Scientist: The design is a 77-residue minibinder against the pyrimidine/purine nucleoside phosphorylase of Aliivibrio fischeri.

The target sequence is: MLTVNSYFEDKVKSIGFEQNSNAISVGVMLPGNYTFGTAAAEKMSVITGALTIKRSTDADWVTFSSGEDFSVEGNSSFEVKVEIETAYLCEYL

The starting binder is: SLPARLAAEMEVLRQQMITVMQENPSATLEFDGVLQDISAAQQALAEDSSDFDAHLRRFEEIAETFAEMVRELERRQ

The two are predicted to dock like this:
């Protein structure tokens, strides 16, 4: 079954599904600034565009572009700045 | 202060959401929406704590939605 989520007044939308019992979502973020929380640890992959992020353990903002990925700890949060429309993949670990 | 107490209540709710999601991995995608709703509410309160009643109403709305989702989850188990 597909799970459709919308965040931040429709500025971020995702479609979630399970693949071999792994939870995965694919989504798009419009330009803006967002704070996301985590329950499980997550691996985020940028498909197109760029995400400039700051995790709770980061000293400074870091930018990830198409083809790059990053990890976020579970029970945590991270801030995201988006300058152009960006598509991403999220794997819940 | 009232804003500080509400911020603490929001954090308690966020942790309850995380606990439910960690105990029920199959519900992760389903609950991710309400987890982000509380994260956004925390950010809004931290950025501007004026209009406390509006923040409280939003918190109560999120809490009720989460409670309904937990009841539904428990019914199907």

How does it sit on the target?

Colleague: The structures and outcomes here are all computed by a model, and none has been checked by measurement. Two binder helices make the contacts. On the first, Q15, I18, M21 and Q22 cover the area around target A39 and N75. On the second, L29 nestles among target T3, G16, F17, A23 and Y92, while binder Q36 lies against target Y7 and F36 and hydrogen-bonds to the backbone of target G37. Farther along, binder Q43 reaches target T35.

Scientist: What does T to V at position 28 do?

Colleague: It is predicted to be neutral, so the starting design remains the incumbent, the best so far. Both side chains rest against target Y92 from the second helix. Valine has nearly the shape of threonine, with a methyl replacing the hydroxyl, which suggests that the hydroxyl contributes little to this contact.

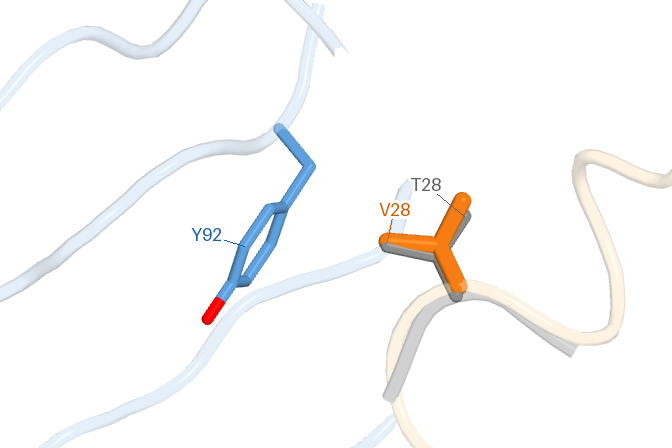
T to V at position 28 beside target Y92, with the old side chain gray, the new one orange and target residues blue. Throughout, dashed lines are the polar contacts of just the one model drawn; a bond that most other predictions lack is treated as absent in the text.

Scientist: And S to D at position 39?

Colleague: That variant ranks worse and is dropped. The serine, on the second helix, only grazes target T35, F36 and G37. Aspartate hydrogen-bonds to the G37 backbone, and binder R14 gains a bond to the backbone of target S76. However, binder Q15 loses its bond to target N75, and binder L35 loses contact with G37. Stripping water from a carboxylate may cost more here than the new bonds repay.

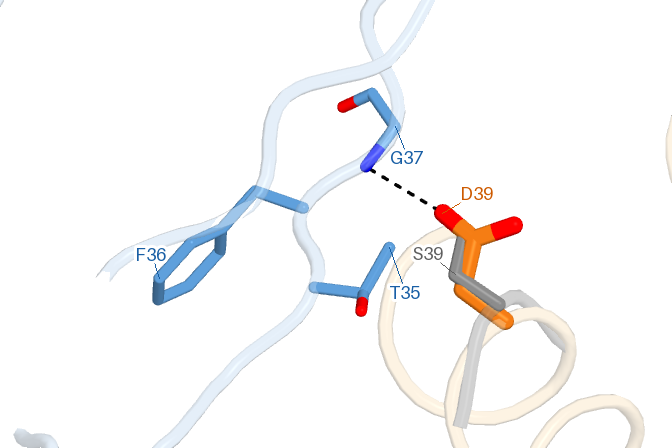
S to D at position 39, with target T35, F36 and G37.

Scientist: What about L to G at position 29 together with L to F at position 45?

Colleague: The pair ranks far worse, and the incumbent stays. No reliable binding arrangement emerges, so the new contacts cannot be described. Both positions are on the second helix, but L45 has no consistent contact with the target, whereas L29 fills the pocket by target F17 and Y92. Glycine would empty that pocket and loosen the helix, making it the likelier cause, though this variant does not separate the two mutations.

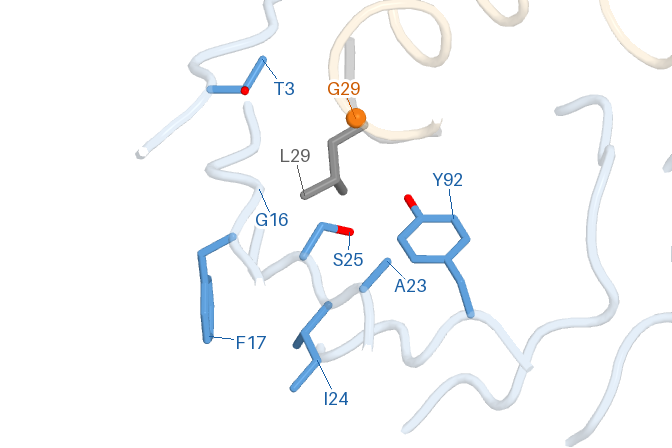
L to G at position 29, with target residues including F17, A23 and Y92.

Scientist: How does A to V at position 40 fare?

Colleague: It is predicted to bind more weakly, so alanine is retained. Either residue touches target F8 from the second helix, and the contacts do not explain the difference. One possibility is that valine, which branches right next to the backbone, sits less comfortably at this point in the helix.

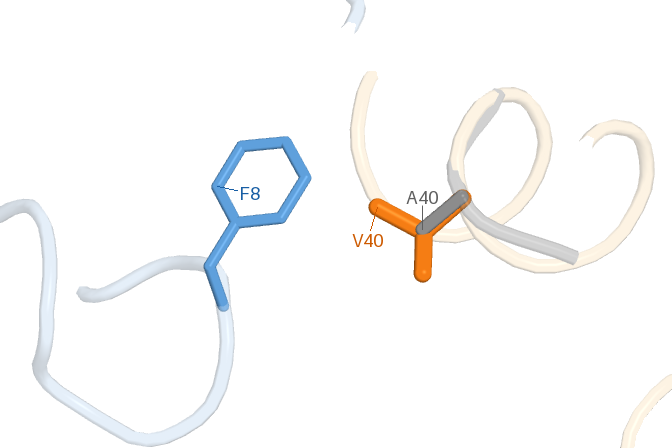
A to V at position 40, beside target F8.

Scientist: What happens with I to V at position 18?

Colleague: The modelled interface improves, and this variant becomes the incumbent. Valine is one carbon smaller but preserves the first helix's contacts with target A39 and N75. Binder R14, a turn away, gains a hydrogen bond to N75. A compact nonpolar side chain may let this helix settle more favorably against the target.

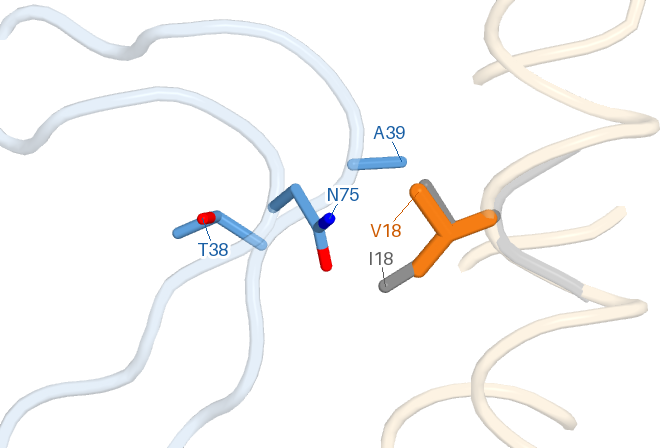
I to V at position 18, with target T38, A39 and N75.

Scientist: Suppose we combine V to S at position 18 with L to M at position 29?

Colleague: That is predicted to be strongly deleterious, and neither mutation is kept. Serine still touches target A39 but trades packing against target N75 for a hydrogen bond. Methionine reaches target T3, G16 and Y92, with a backbone bond to target N5, yet misses leucine's contacts with target F17 and A23. Packing thins at both sites, so either or both could be responsible.

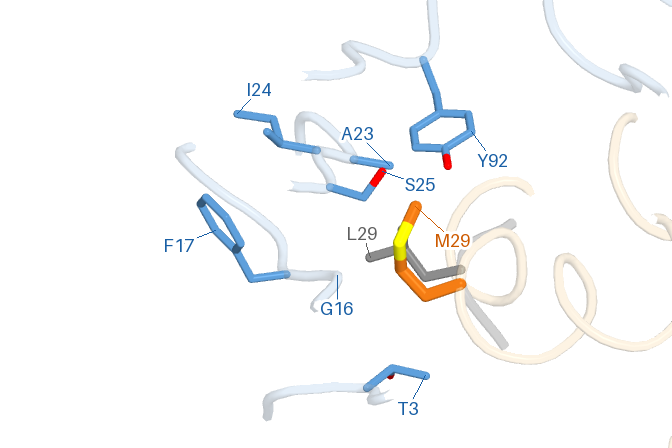
L to M at position 29, with target residues including T3, F17, A23 and Y92.

Scientist: What of A to M at position 40?

Colleague: Methionine is predicted to be tolerated, leaving the incumbent unchanged. It meets target F8 as alanine does, and its length brings no new partner. Since this larger, unbranched side chain fits, valine's difficulty here probably comes from shape rather than size.

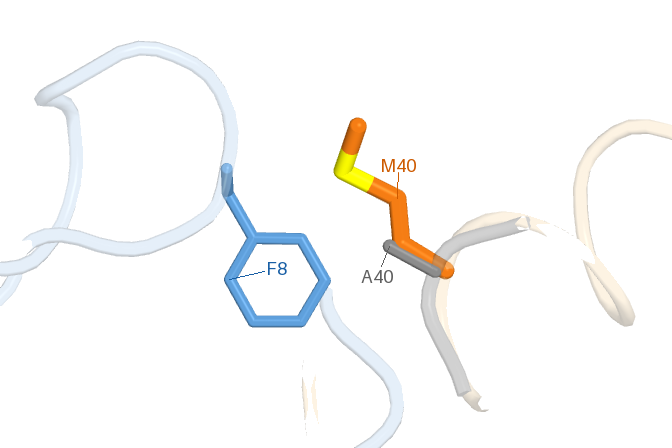
A to M at position 40, beside target F8.

Scientist: How about G to P at position 33 with Q to V at position 43?

Colleague: This variant is predicted to bind more tightly, and both second-helix mutations carry forward. Glycine scarcely reaches target N5 and Y7, while the proline ring rests against both. Valine replaces a hydrogen bond to target T35 with packing. Binder D32 also packs against target Y7 now, and binder L35 against target A39. Proline often disrupts helices, but its added contact may compensate here. Neither mutation can be credited alone.

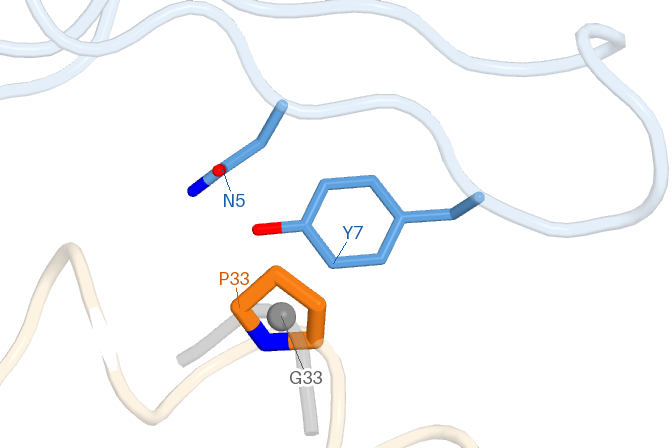
G to P at position 33, with target N5 and Y7.

Scientist: What does Q to L at position 36 give?

Colleague: The modelled interface deteriorates sharply, so glutamine stays. Leucine still lies against target Y7 and F36 and adds target F8, but its side chain cannot hydrogen-bond to the backbone of target G37. Binder D32 also stops packing against Y7. Although the surroundings are aromatic, the site appears to need a polar group that satisfies the target backbone.

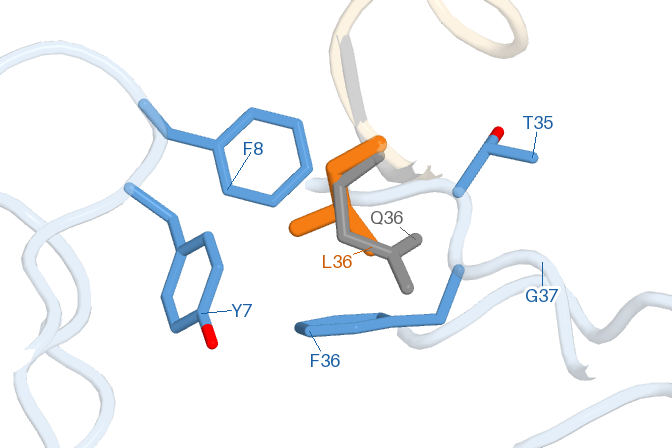
Q to L at position 36, with target Y7, F8, F36 and G37.

Scientist: And D to N at position 32?

Colleague: It ranks about the same and is not adopted. The aspartate, on the second helix, hydrogen-bonds to target Y7 and packs against it, but sits near the negative charge of target E42. Asparagine removes that like-charge pairing and keeps the bond, while losing the packing. These effects may cancel, or both may be small.

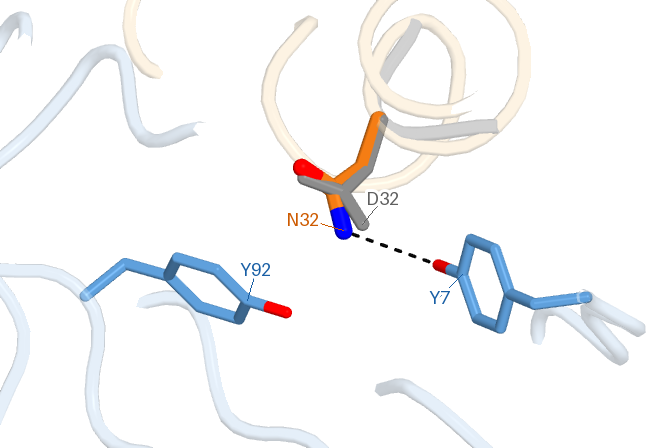
D to N at position 32, with target Y7 and Y92.

Scientist: Where does Q to R at position 36 land?

Colleague: It is predicted to bind much more weakly, and the incumbent holds. Arginine keeps contact with target Y7 and F36 but loses the bond to the target G37 backbone. Binder D32 gains a hydrogen bond to target Y92 and gives up its packing on Y7. Arginine can donate hydrogen bonds, so polarity alone seems insufficient, and glutamine's length and geometry probably matter.

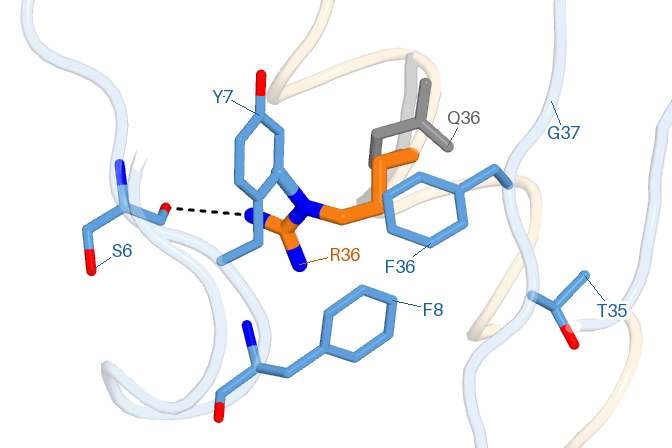
Q to R at position 36, with target residues including Y7, F36 and G37.

Scientist: What is the effect of Q to E at position 42?

Colleague: The mutation is predicted to be neutral and is left out. Neither residue makes lasting contact with the target from this spot on the second helix, so the added charge has no evident partner to attract or repel there.

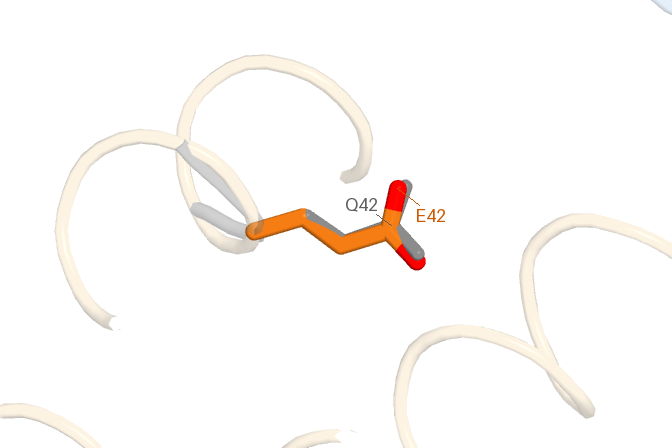
Q to E at position 42, with no target residue near enough to draw.

Scientist: Take V to E at position 18 with T to Y at position 28. What follows?

Colleague: Together they are predicted to be highly damaging, and both are discarded. Glutamate still touches target A39 and N75. Tyrosine extends beyond target Y92 to target A39 and A40, bonding to the latter's backbone, and binder R14 gains bonds to the backbones of target T38 and S76. Yet binder Q22 loses its bond to the target A39 backbone. A partly buried charge or crowding by the ring could outweigh the extra contacts, but the pair leaves the cause unresolved.

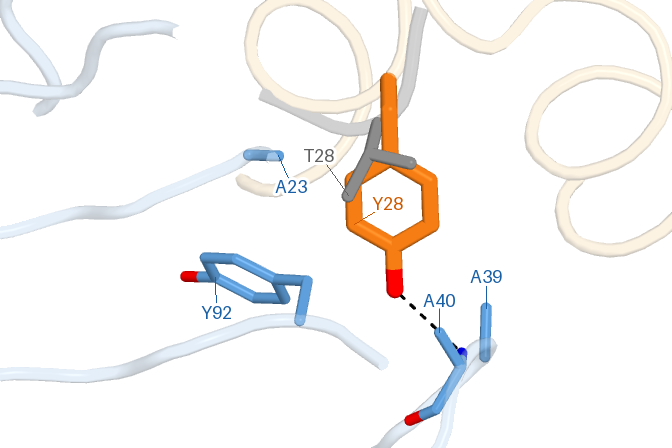
T to Y at position 28, with target A23, A39, A40 and Y92.

Scientist: What about L to K at position 29 plus L to A at position 35?

Colleague: This variant ranks far worse, so both leucines remain. The model cannot place it on the target with confidence. In the incumbent, L29 occupies the pocket by target F17, and L35, farther along the same helix, covers target T38 and A39. Lysine would bring charge into a largely nonpolar site, and alanine would remove packing surface. Both plausibly contribute.

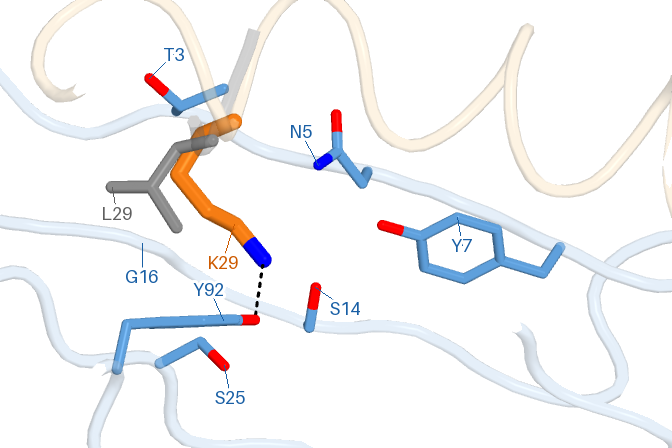
L to K at position 29, with target residues including T3, N5, G16 and Y92.

Scientist: How does S to V at position 39 compare?

Colleague: It is predicted to be advantageous and gives a new incumbent. Serine only brushes target G37, whereas valine packs against target T35, although binder L35 loses contact with target A39. Taken with the aspartate result, this suggests that a small nonpolar surface suits the position better than a charged hydrogen-bonding group.

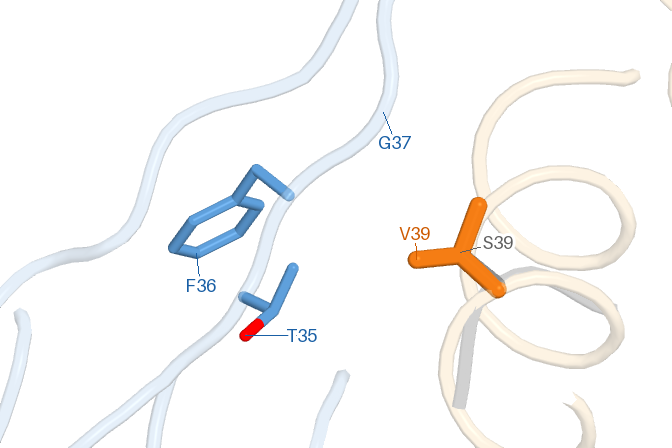
S to V at position 39, with target T35, F36 and G37.

Scientist: And Q to Y at position 15 alongside Q to L at position 36?

Colleague: The modelled interface deteriorates greatly, and neither is carried forward. Tyrosine leans on target N75 in place of glutamine's hydrogen bond, and leucine again gains target F8 while losing the bond to target G37. Binder D32 trades packing on target Y7 for a bond to target Y92, and binder L35 picks up G37. Leucine at 36 ranks far worse alone in the earlier variant, so it could explain this result without any harm from tyrosine.

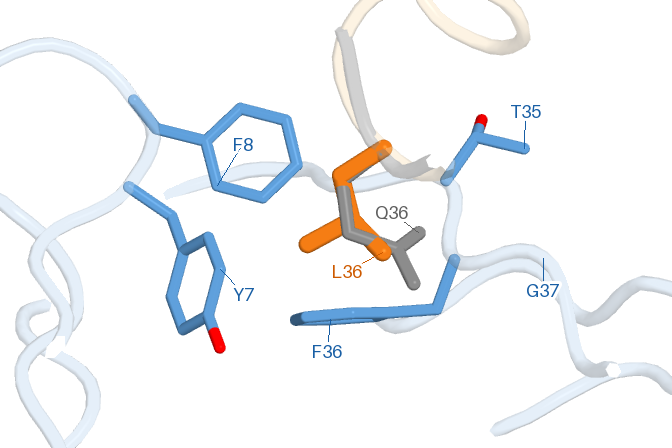
Q to L at position 36 in the paired variant, with target Y7, F8, F36 and G37.

Scientist: What does Q to N at position 15 do?

Colleague: It is predicted to be tolerated, with no change of incumbent. The shorter amide loses the hydrogen bond to target N75 and hardly reaches that residue. This bond therefore seems dispensable, perhaps because water can readily replace it.

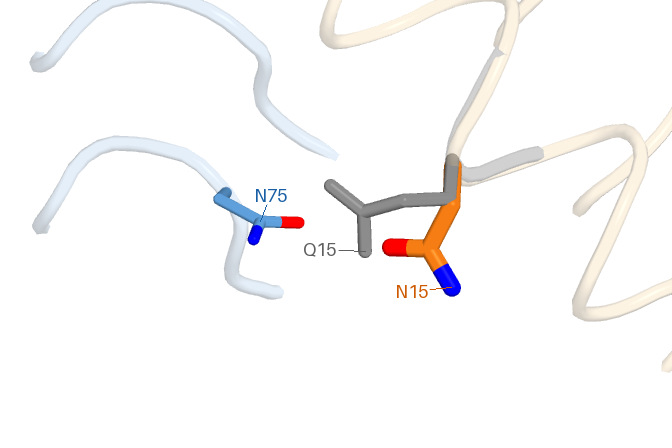
Q to N at position 15, beside target N75.

Scientist: How about L to F at position 29?

Colleague: It ranks about level with the incumbent, which keeps its leucine. Phenylalanine preserves the pocket contacts and the backbone bond to target N5, and also reaches target I24. Binder D32 is no longer close to target E42. These changes bring no clear gain, but the pocket apparently accepts another bulky hydrophobic residue that maintains contact with target F17 and A23.

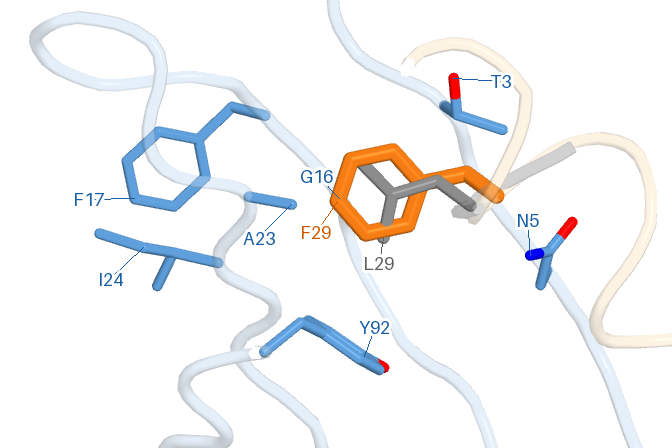
L to F at position 29, with target residues including F17, A23, I24 and Y92.

Scientist: Which design is best overall?

Colleague: It is the one carrying I to V at position 18, G to P at position 33, S to V at position 39 and Q to V at position 43. It ranks far better than the start, and its interface is predicted with confidence.

Its sequence is: SLPARLAAEMEVLRQQMVTVMQENPSATLEFDPVLQDIVAAQVALAEDSSDFDAHLRRFEEIAETFAEMVRELERRQ

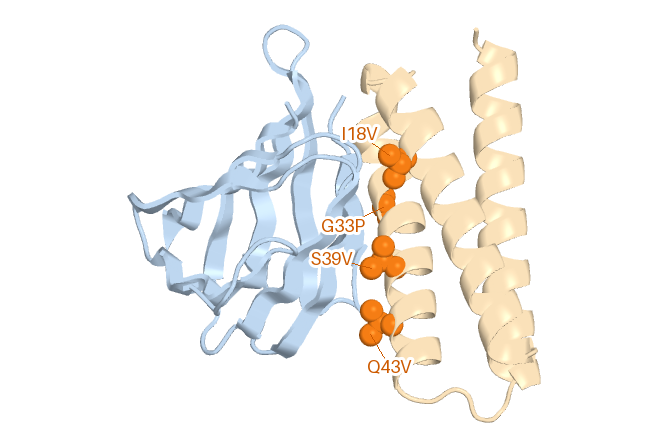
The final complex, with the target pale blue, the binder pale orange and side chains that differ from the start as orange spheres.

Scientist: So what does this target want from a binder?

Colleague: The predictions favor two anchors on the binder's second helix: leucine or phenylalanine at 29 for the pocket by target F17, A23 and Y92, and glutamine at 36 to bond to the target G37 backbone. Around them, they favor compact nonpolar residues: valine at 18 against target A39 and N75, valine at 39 against target T35, and, judged only as a pair, proline at 33 with valine at 43. Aspartate or asparagine at 32 supplies a hydrogen bond to target Y7, and binder positions 15, 28 and 42 accept conservative changes.

They disfavor leucine or arginine at 36, aspartate at 39 and valine at 40. Paired mutations also caution, less directly, against glycine, methionine or lysine at 29 and serine or glutamate at 18. Extra contacts alone are a poor guide, since several variants gain some and still rank worse, while every predicted improvement leaves both anchors intact.